Target, a DUF3558 domain-containing protein from Rugosimonospora: MRRWLTGAVCAVTLLGAGLTGAGCGGDDAPVGTFIPPVASREPAESAGGACQLFDYDVIKAQLGIDFDIAASGNVDATYTCVLQQTESGVPDLSLAVTATEADNETFKKTVTPKGSASVSGLGKIAYSSSVAAGSGAGPGLEVGWLSGNQRLIVLRYRSANGTAGGDVNALLPKLVALAKQIDLSTA

Starting minibinder: MADEEPPFDPEDEDFKRQIAENGLTGEVIVNPFLPDTGIAQTWRLEIEIDEDGDLVVDAELLSSELAAQ

The two are predicted to dock like this:
Amino acid sequence: MRRWLTGAVCAVTLLGAGLTGAGCGGDDAPVGTFIPPVASREPAESAGGACQLFDYDVIKAQLGIDFDIAASGNVDATYTCVLQQTESGVPDLSLAVTATEADNETFKKTVTPKGSASVSGLGKIAYSSSVAAGSGAGPGLEVGWLSGNQRLIVLRYRSANGTAGGDVNALLPKLVALAKQIDLSTA
Amino acid sequence: MADEEPPFDPEDEDFKRQIAENGLTGEVIVNPFLPDTGIAQTWRLEIEIDEDGDLVVDAELLSSELAAQ
């Protein structure tokens, strides 16, 4: 959901205001204006884009991590948010949101990593996967799913360097719960 | 006069690496939250990868506001 979709649904808003002159077919409906779920004007909302789907209090409740800095950007149709702590680049939590026309079969064949597990109750189809340690980060987890509103969404956690893989794997149910909460915010 | 010193270290190797590994290069909008004061800031970063594979960052403060209002 985007703040500057104002009224949440681009096609409906444009038809209501412009009658027929502002059709939404083939347009670049912006993804980058999401409303924060807890407190208005929190730092994640100010970063824009996918960051508006994150709620620091929800994340702290689920993962036990007190993030306090958000970074956002986009490349093509993918909007990305990365949360960190101001004193450290790890652990981090990232969200990538991509507009897509992919169906479940395409998702299974082209997006789902080998060795991943299916996740039930999240979007139209979802997976979870391990993320190998590297580049100064410990092992991590990834939850990817196809939303009901034509978005490919990937939530990724990377632990601090040296974190035990078992401790990371224990977070998977909580990361899935967070993904489900984020998916509801996109509806 | 707005503060130009960020409350995070844009040159920190872990910060830069994790940002870039999540696909954020070029213009990146960064929002630190200062919990002691309730101040939320917006920074514009330009993040580039040089020929050695090192990340180079330039940071500019765009706004600083009391977010807990």
């Amino acid at each position: 959901m985007r703040r500057w979709l104002t009224g949440a649904v681009c096609a409906v808003t444009l038809l209501g205001a412009g009658l027929t002159g502002a059709g939404c077919g083939g347009d670049d409906a912006p993804v980058g204006t999401f409303i924060p779920p807890v407190a208005s004007r929190e730092p994640a909302e100010s970063a824009g884009g996918a960051c508006q789907l994150f709620d620091y209090d929800v994340i702290k409740a689920q993962l036990g991590i007190d993030f306090d800095i958000a970074a956002s950007g986009n490349v093509d149709a993918t909007y990305t948010c990365v949360l960190q702590q101001t004193e450290s680049g790890v652990p981090d939590l990232s969200l990538a949101v991509t507009a897509t026309e992919a169906d479940n079969e395409t998702f299974k064949k082209t997006v789902t990593p080998k060795g991943s597990a299916s996740v039930s109750g999240l979007g139209k189809i979802a997976y979870s996967s391990s993320v190998a340690a590297g580049s100064g980060a410990g092992p991590g987890l990834e939850v990817g799913w196809l939303s009901g509103n034509q978005r490919l969404i990937v939530l990724r956690y990377r632990s601090a360097n040296g974190t035990a893989g078992g401790d990371v794997n224990a977070l998977l149910p909580k990361l899935v719960a967070l993904a489900k909460q984020i998916d509801l915010s996109t509806a | 006069m707005a503060d130009e010193e960020p409350p995070f270290d844009p040159e920190d190797e872990d910060f830069k690496r994790q940002i870039a590994e999540n696909g954020l290069t070029g213009e990146v909008i960064v929002n630190p939250f200062l919990p002691d004061t309730g101040i939320a800031q917006t920074w514009r970063l330009e993040i580039e990868i040089d020929e050695d594979g090192d990340l180079v960052v330039d940071a500019e403060l765009l706004s600083s506001e009391l977010a807990a209002q």

All structures and binding outcomes here are computational predictions, and none has been measured.

## Mutant 1: R17Y, E21D, V30A

In the binder's first helix, R17 and E21 both hydrogen-bond to target S135, and E21 forms a salt bridge with target R158. V30, in the first strand, rests against target I69 and A71.

This mutant is a poorer predicted binder, so the starting sequence remains the working design. No reliable binding mode emerges. A shorter acid may struggle to reach both partners and alanine offers less hydrophobic surface, but the three effects cannot be separated.

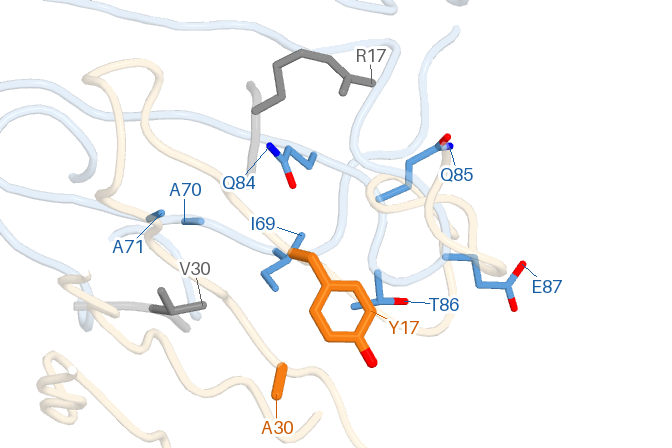
An overlay of R17Y and V30A near target I69, A71 and Q84, with old side chains gray, new ones orange and target residues blue. Dashes in these pictures mark polar contacts in a single prediction; only those that persist from model to model count as bonds in the text.

## Mutant 2: F8R, D14E, I29T

The binder's loop residue F8 leans on target I69, while helical D14 has no lasting contact. I29, in the first strand, touches target A47 and pairs its backbone with target S72.

Predicted affinity falls, and the substitutions are dropped. The binder's placement becomes uncertain. One possible cost is putting charged arginine beside a hydrophobic isoleucine.

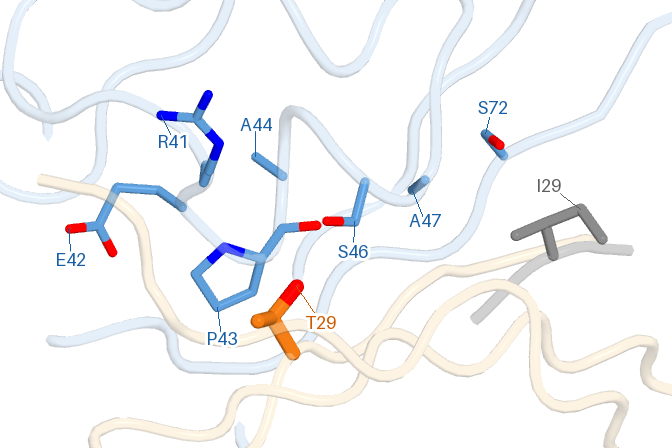
An overlay of I29T near target S46, A47 and S72.

## Mutant 3: L34D

L34 lies in the binder's first strand and makes no consistent contact with the target.

The substitution is expected to help, and it enters the working design. D34 has no regular partner either, but the binder shifts, and its Q18 gains hydrogen bonds to target R158 and the S135 backbone. The benefit appears indirect, and the contacts do not reveal how aspartate produces it.

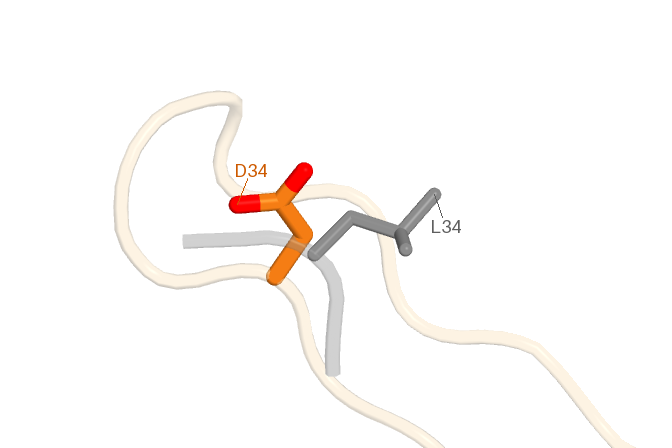
An overlay of L34D, with no target residue close enough to draw.

## Mutant 4: E21Y

The binder's helical E21 accepts a hydrogen bond from target S135 and pairs its charge with target R158.

With tyrosine here, predicted affinity falls sharply, and E21 stays. The model finds no convincing arrangement of the complex. Since this is the only substitution, position 21 clearly matters to the prediction: a bulky, neutral ring probably cannot replace a flexible carboxylate between a serine and an arginine.

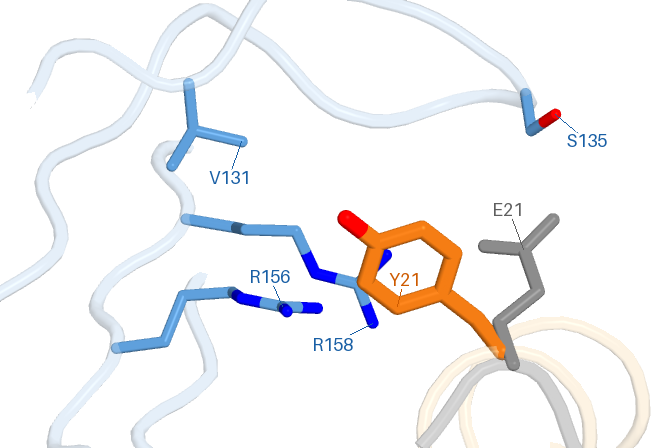
An overlay of E21Y near target S135, R156 and R158.

## Mutant 5: Q18S, N31A

Q18, on the binder's helix, touches target G89 and V90 and hydrogen-bonds to target R158 and the S135 backbone. The binder's N31 pairs with target A70 through its backbone.

The result is a far better predicted binder and becomes the working design. In a shifted pose, S18 hydrogen-bonds to target Q84, D92 and the G89 backbone. A31 keeps the strand pairing and nestles against target S46 and A47. The binder's F15 also meets target Q84, although E21 loses its salt bridge. Smaller side chains may let helix and strand seat more snugly, but neither substitution can be credited alone.

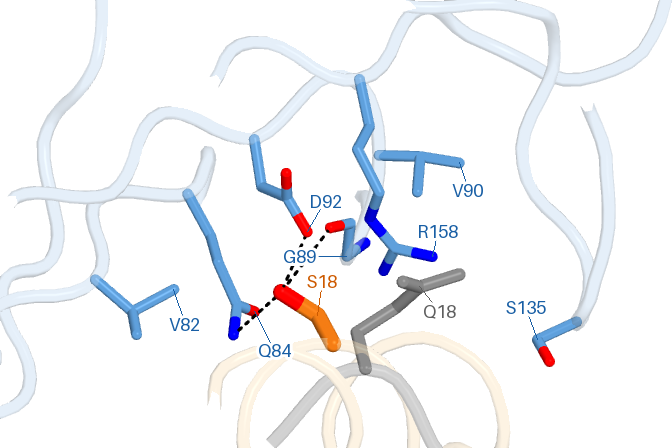
Q18S with target Q84, G89, D92, S135 and R158.

## Mutant 6: R17Y, I29V, F33H

The binder's R17 lies against target S135. Along its first strand, I29 touches target A47 and makes backbone hydrogen bonds with target S72, while F33 pairs with target D68.

These substitutions are expected to hurt badly, and none is kept. The binder adopts a different pose, with Y17 and V29 disengaged and H33 only grazing target T78. Both backbone pairings are gone, which probably accounts for much of the loss, though the responsible substitution is unclear.

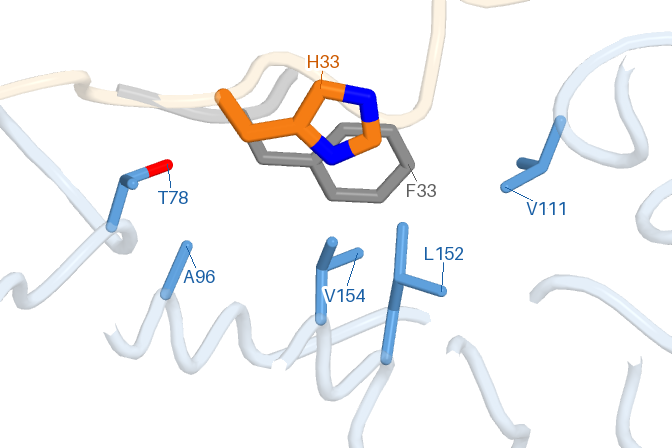
An overlay of F33H near target T78, A96 and L152.

## Mutant 7: L24H, P32N

L24, in the loop after the binder's helix, spreads across target A71, S72, G73, T80 and V82. The binder's strand residue P32 sits against target I69.

Predicted affinity drops steeply, leaving the working design unchanged. H24 hydrogen-bonds to target T80 but no longer covers target A71 or G73, while N32 still reaches target I69. As the binder shifts, its F15 and S18 lose their packing against target Q84. A polar ring plausibly fits this largely nonpolar patch less well than leucine, though P32N may contribute.

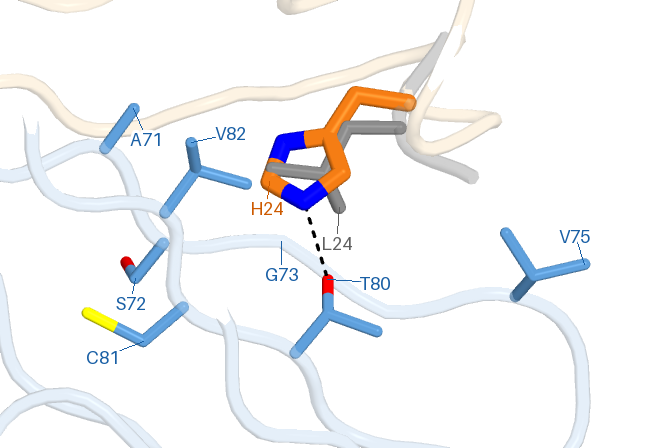
L24H with target A71, S72, G73, T80 and V82.

## Mutant 8: S18H, E21D, T25E

The binder's S18 hydrogen-bonds to target Q84, D92 and G89, and its E21 engages target S135 and R158. T25, in the following loop, only brushes target V75.

This is a much poorer predicted binder and is set aside. H18 holds on to target G89 alone. D21 forms a salt bridge with target R158 but loses target S135, and E25 settles against target V75. The new charge pair apparently cannot make up for the dismantled hydrogen bonds around the helix.

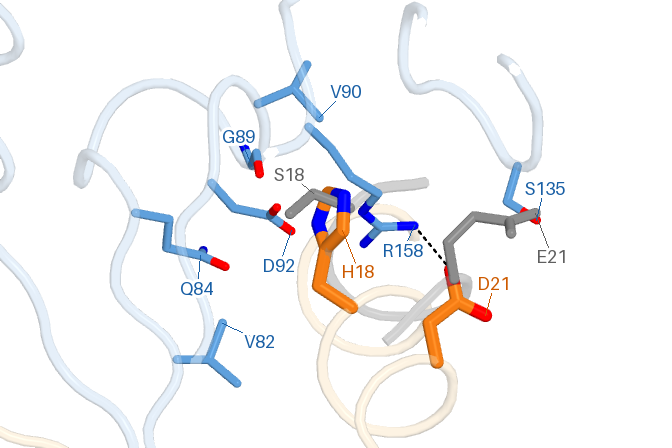
S18H and E21D with target Q84, G89, D92, S135 and R158.

## Mutant 9: D14T, S18L, T25L

On the binder's helix, D14 skims target G89, V90 and G136, while S18 has its hydrogen bonds to target Q84, D92 and G89. The binder's T25 lightly touches target V75.

Predicted affinity is essentially unchanged, so the working design stands. The pose shifts, placing T14 against target T86, S88 and G89, and L18 against target I69, A71, V82 and Q84. L25 has no stable contact. Hydrophobic packing may compensate for the lost hydrogen bonds, suggesting that position 18 has more than one workable chemistry.

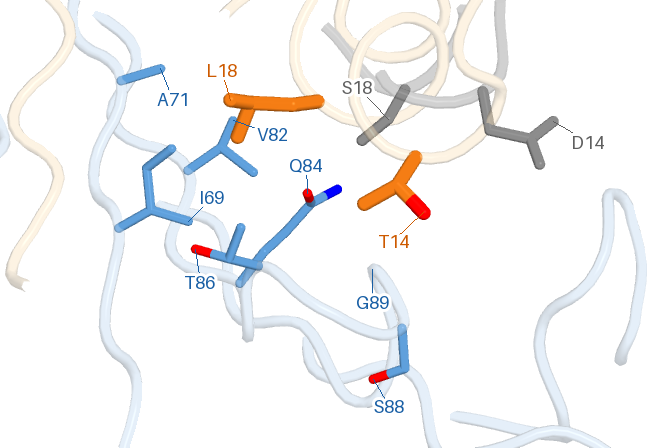
An overlay of S18L and D14T near target I69, V82, Q84 and S88.

## Mutant 10: I29D, P32V, L66V

In the binder's first strand, I29 contacts target A47 and S72, and P32 contacts target I69. L66, in the third strand, has no regular target partner.

The mutant is predicted to bind about as well as before and is not adopted. D29 gives up target A47 but retains the backbone pairing with target S72. V32 still touches target I69, V66 stays uninvolved, and the binder's F33 loses its pairing with target D68. The backbone at position 29 seems more important than a hydrophobic side chain there.

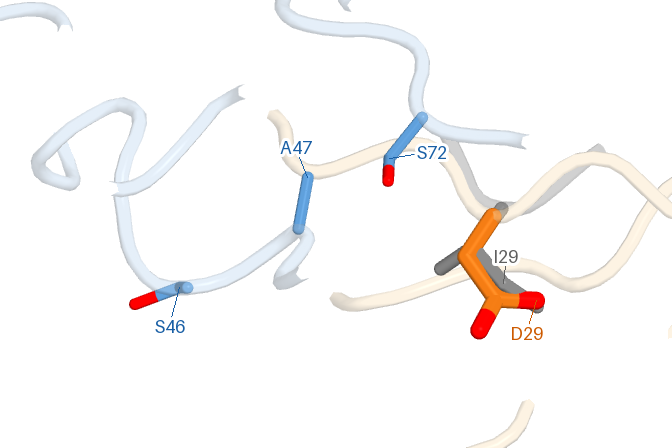
I29D with target S46, A47 and S72.

## Mutant 11: G23I, V28H, Q69W

The binder's loop residue G23 just reaches target V75, and its strand residue V28 rests on target A71. Its terminal Q69 makes no persistent contact.

Predicted affinity plunges, and all three are discarded. No dependable pose is found. Isoleucine could strain a turn that relies on glycine's flexibility, or histidine could crowd target A71, but both explanations are conjecture.

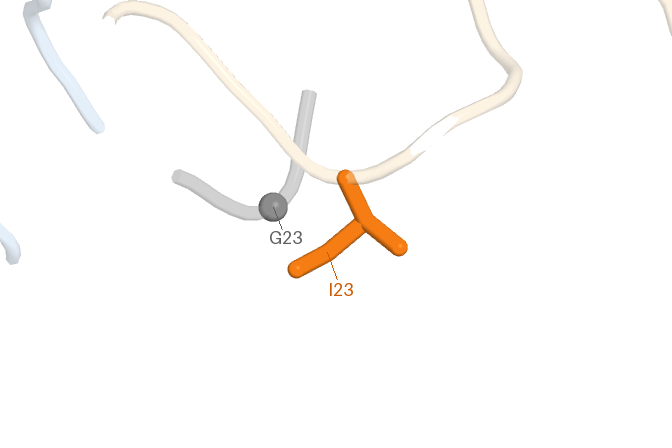
An overlay of G23I, with no target residue close enough to draw.

## Mutant 12: P32A, A40H, T42K

The binder's P32 lies on target I69. A40 and T42, in its second strand, each make only glancing contact with target S46.

Together these give a better predicted binder, the new working design. H40 hydrogen-bonds to the backbone of target S40 and E42 and lies against target R41 and E42. The binder's K42 hydrogen-bonds to the target S46 backbone, while A32 only grazes target D68 and I69. The longer polar side chains probably help by extending the interface along this target loop.

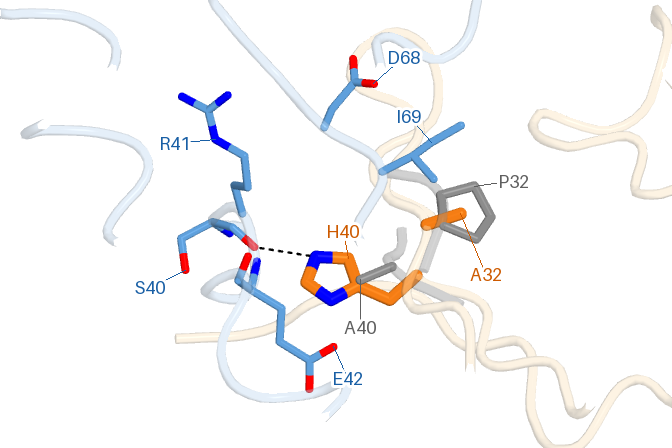
An overlay of A40H and P32A near target S40, R41, E42, D68 and I69.

## Mutant 13: P7V, I19Y, I29S

The binder's loop residue P7 brushes target T86, and its helical I19 touches target V82. I29 still contacts target A47 and pairs with target S72.

Predicted affinity rises, and all three are carried forward. Y19 lies against target Q84 and hydrogen-bonds to it, S29 preserves the backbone pairing, and V7 remains peripheral. The binder's F8 gains target T86 and its D14 hydrogen-bonds to target S88 and G89, while K42 leaves target S46. Tyrosine's combination of ring and hydroxyl plausibly suits the glutamine, although its effect is not isolated.

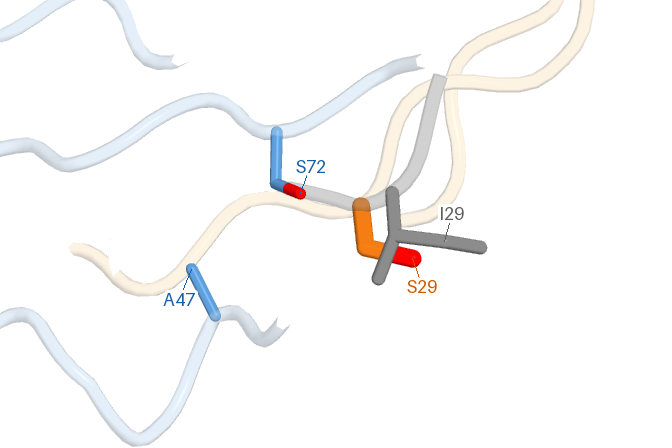
I29S with target A47 and S72.

## Mutant 14: T25E, G38R, E46D

The binder's T25 skims target N74 and V75. Its G38 and E46, both in the second strand, have no sustained target contacts.

These substitutions are expected to make little difference and are left out. E25 now touches target V75 and R38 touches target A39, while D46 remains unengaged. Neither new contact pairs a charge, which may explain why the added surface brings no clear benefit.

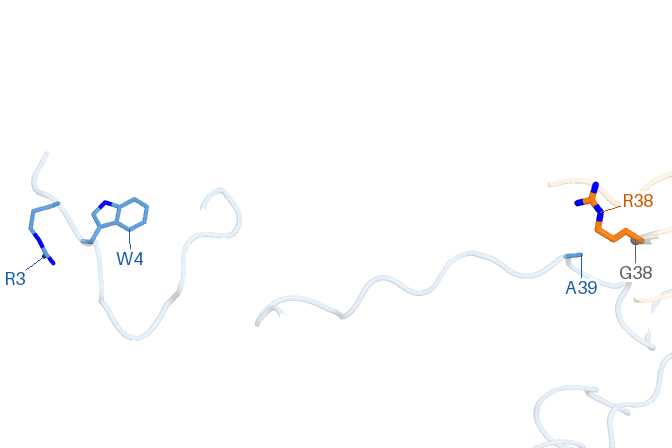
G38R with target R3, W4 and A39.

## Mutant 15: A20V, H40A, A67V

The binder's helical A20 has no steady partner. Its H40 now simply rests against target E42, and A67, near its C-terminus, grazes target S40.

The combination is expected to help and becomes the working design. A40 still reaches target E42, so histidine appears dispensable, and the valines add no contacts. Elsewhere, the binder's F33 gains target E42 and its K42 returns to target S46. Closer seating along this loop is possible, but the contacts only partly explain the gain.

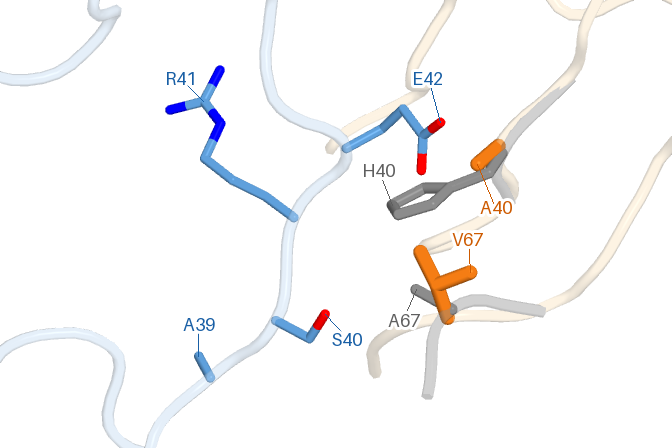
H40A and A67V with target A39, S40, R41 and E42.

## Mutant 16: Y19H, T25V, F33D

The binder's Y19 covers target A71 and Q84 and hydrogen-bonds to the latter. Its T25 brushes target V75, and its F33 lies against target R41 and E42 while pairing with target D68.

Predicted affinity falls, so the working design is retained. H19 keeps the hydrogen bond but loses the packing, and V25 remains marginal. D33 keeps target R41 and D68, trading packing on target E42 for a hydrogen bond to its backbone. Lost aromatic surface is a likely cost, since the hydrogen bonds survive.

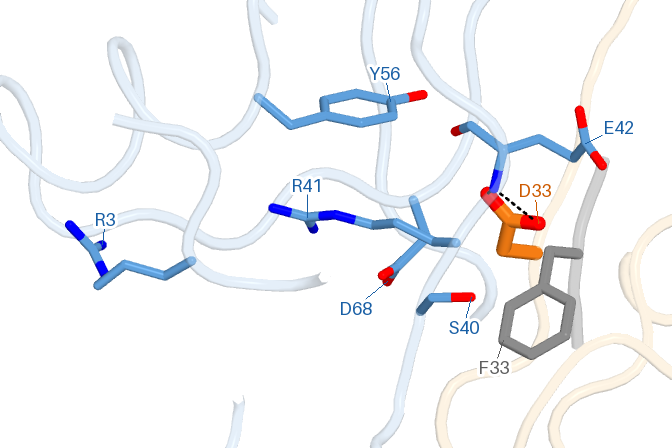
F33D with target R41, E42 and D68.

## What the predictions favor

The best design is mutant 15, a far better predicted binder than the start, with a confidently modelled interface. It carries P7V, Q18S, I19Y, A20V, I29S, N31A, P32A, L34D, T42K and A67V.

Final sequence: MADEEPVFDPEDEDFKRSYVENGLTGEVSVAAFDPDTGIAQKWRLEIEIDEDGDLVVDAELLSSELVAQ

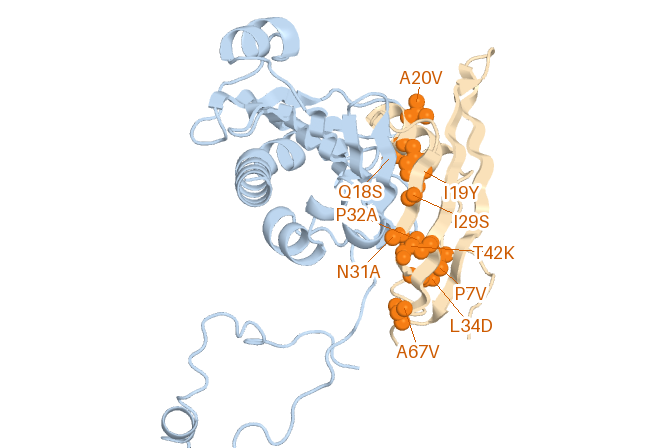
The whole final complex, with the target pale blue, the binder pale orange and side chains that differ from the start as orange spheres.

The predictions favor a binder strand whose positions 29, 31 and 33 pair with the backbone of target S72, A70 and D68. Small side chains serve at 29 and 31, with phenylalanine at 33 against target R41 and E42. Nearby, the binder's K42 forms a salt bridge with target E42, and its D34 helps without a direct contact.

The target's I69, A71 and V82 are best covered by nonpolar groups, supplied by binder F8, F15, L24, V28 and V30. On the binder's helix, S18, Y19 and N22 provide hydrogen bonds to target Q84, D92 and S94, while glutamate at 21 reaches target S135 and R158. Leucine at 18 is a tolerated alternative in the one combination tried.

The clearest thing to avoid is tyrosine at binder position 21. With less certainty, because they come in groups, the predictions also disfavor aspartate at 21, tyrosine at 17, histidine at 18, 24 or 28, and giving up the aromatic residues at 19 and 33.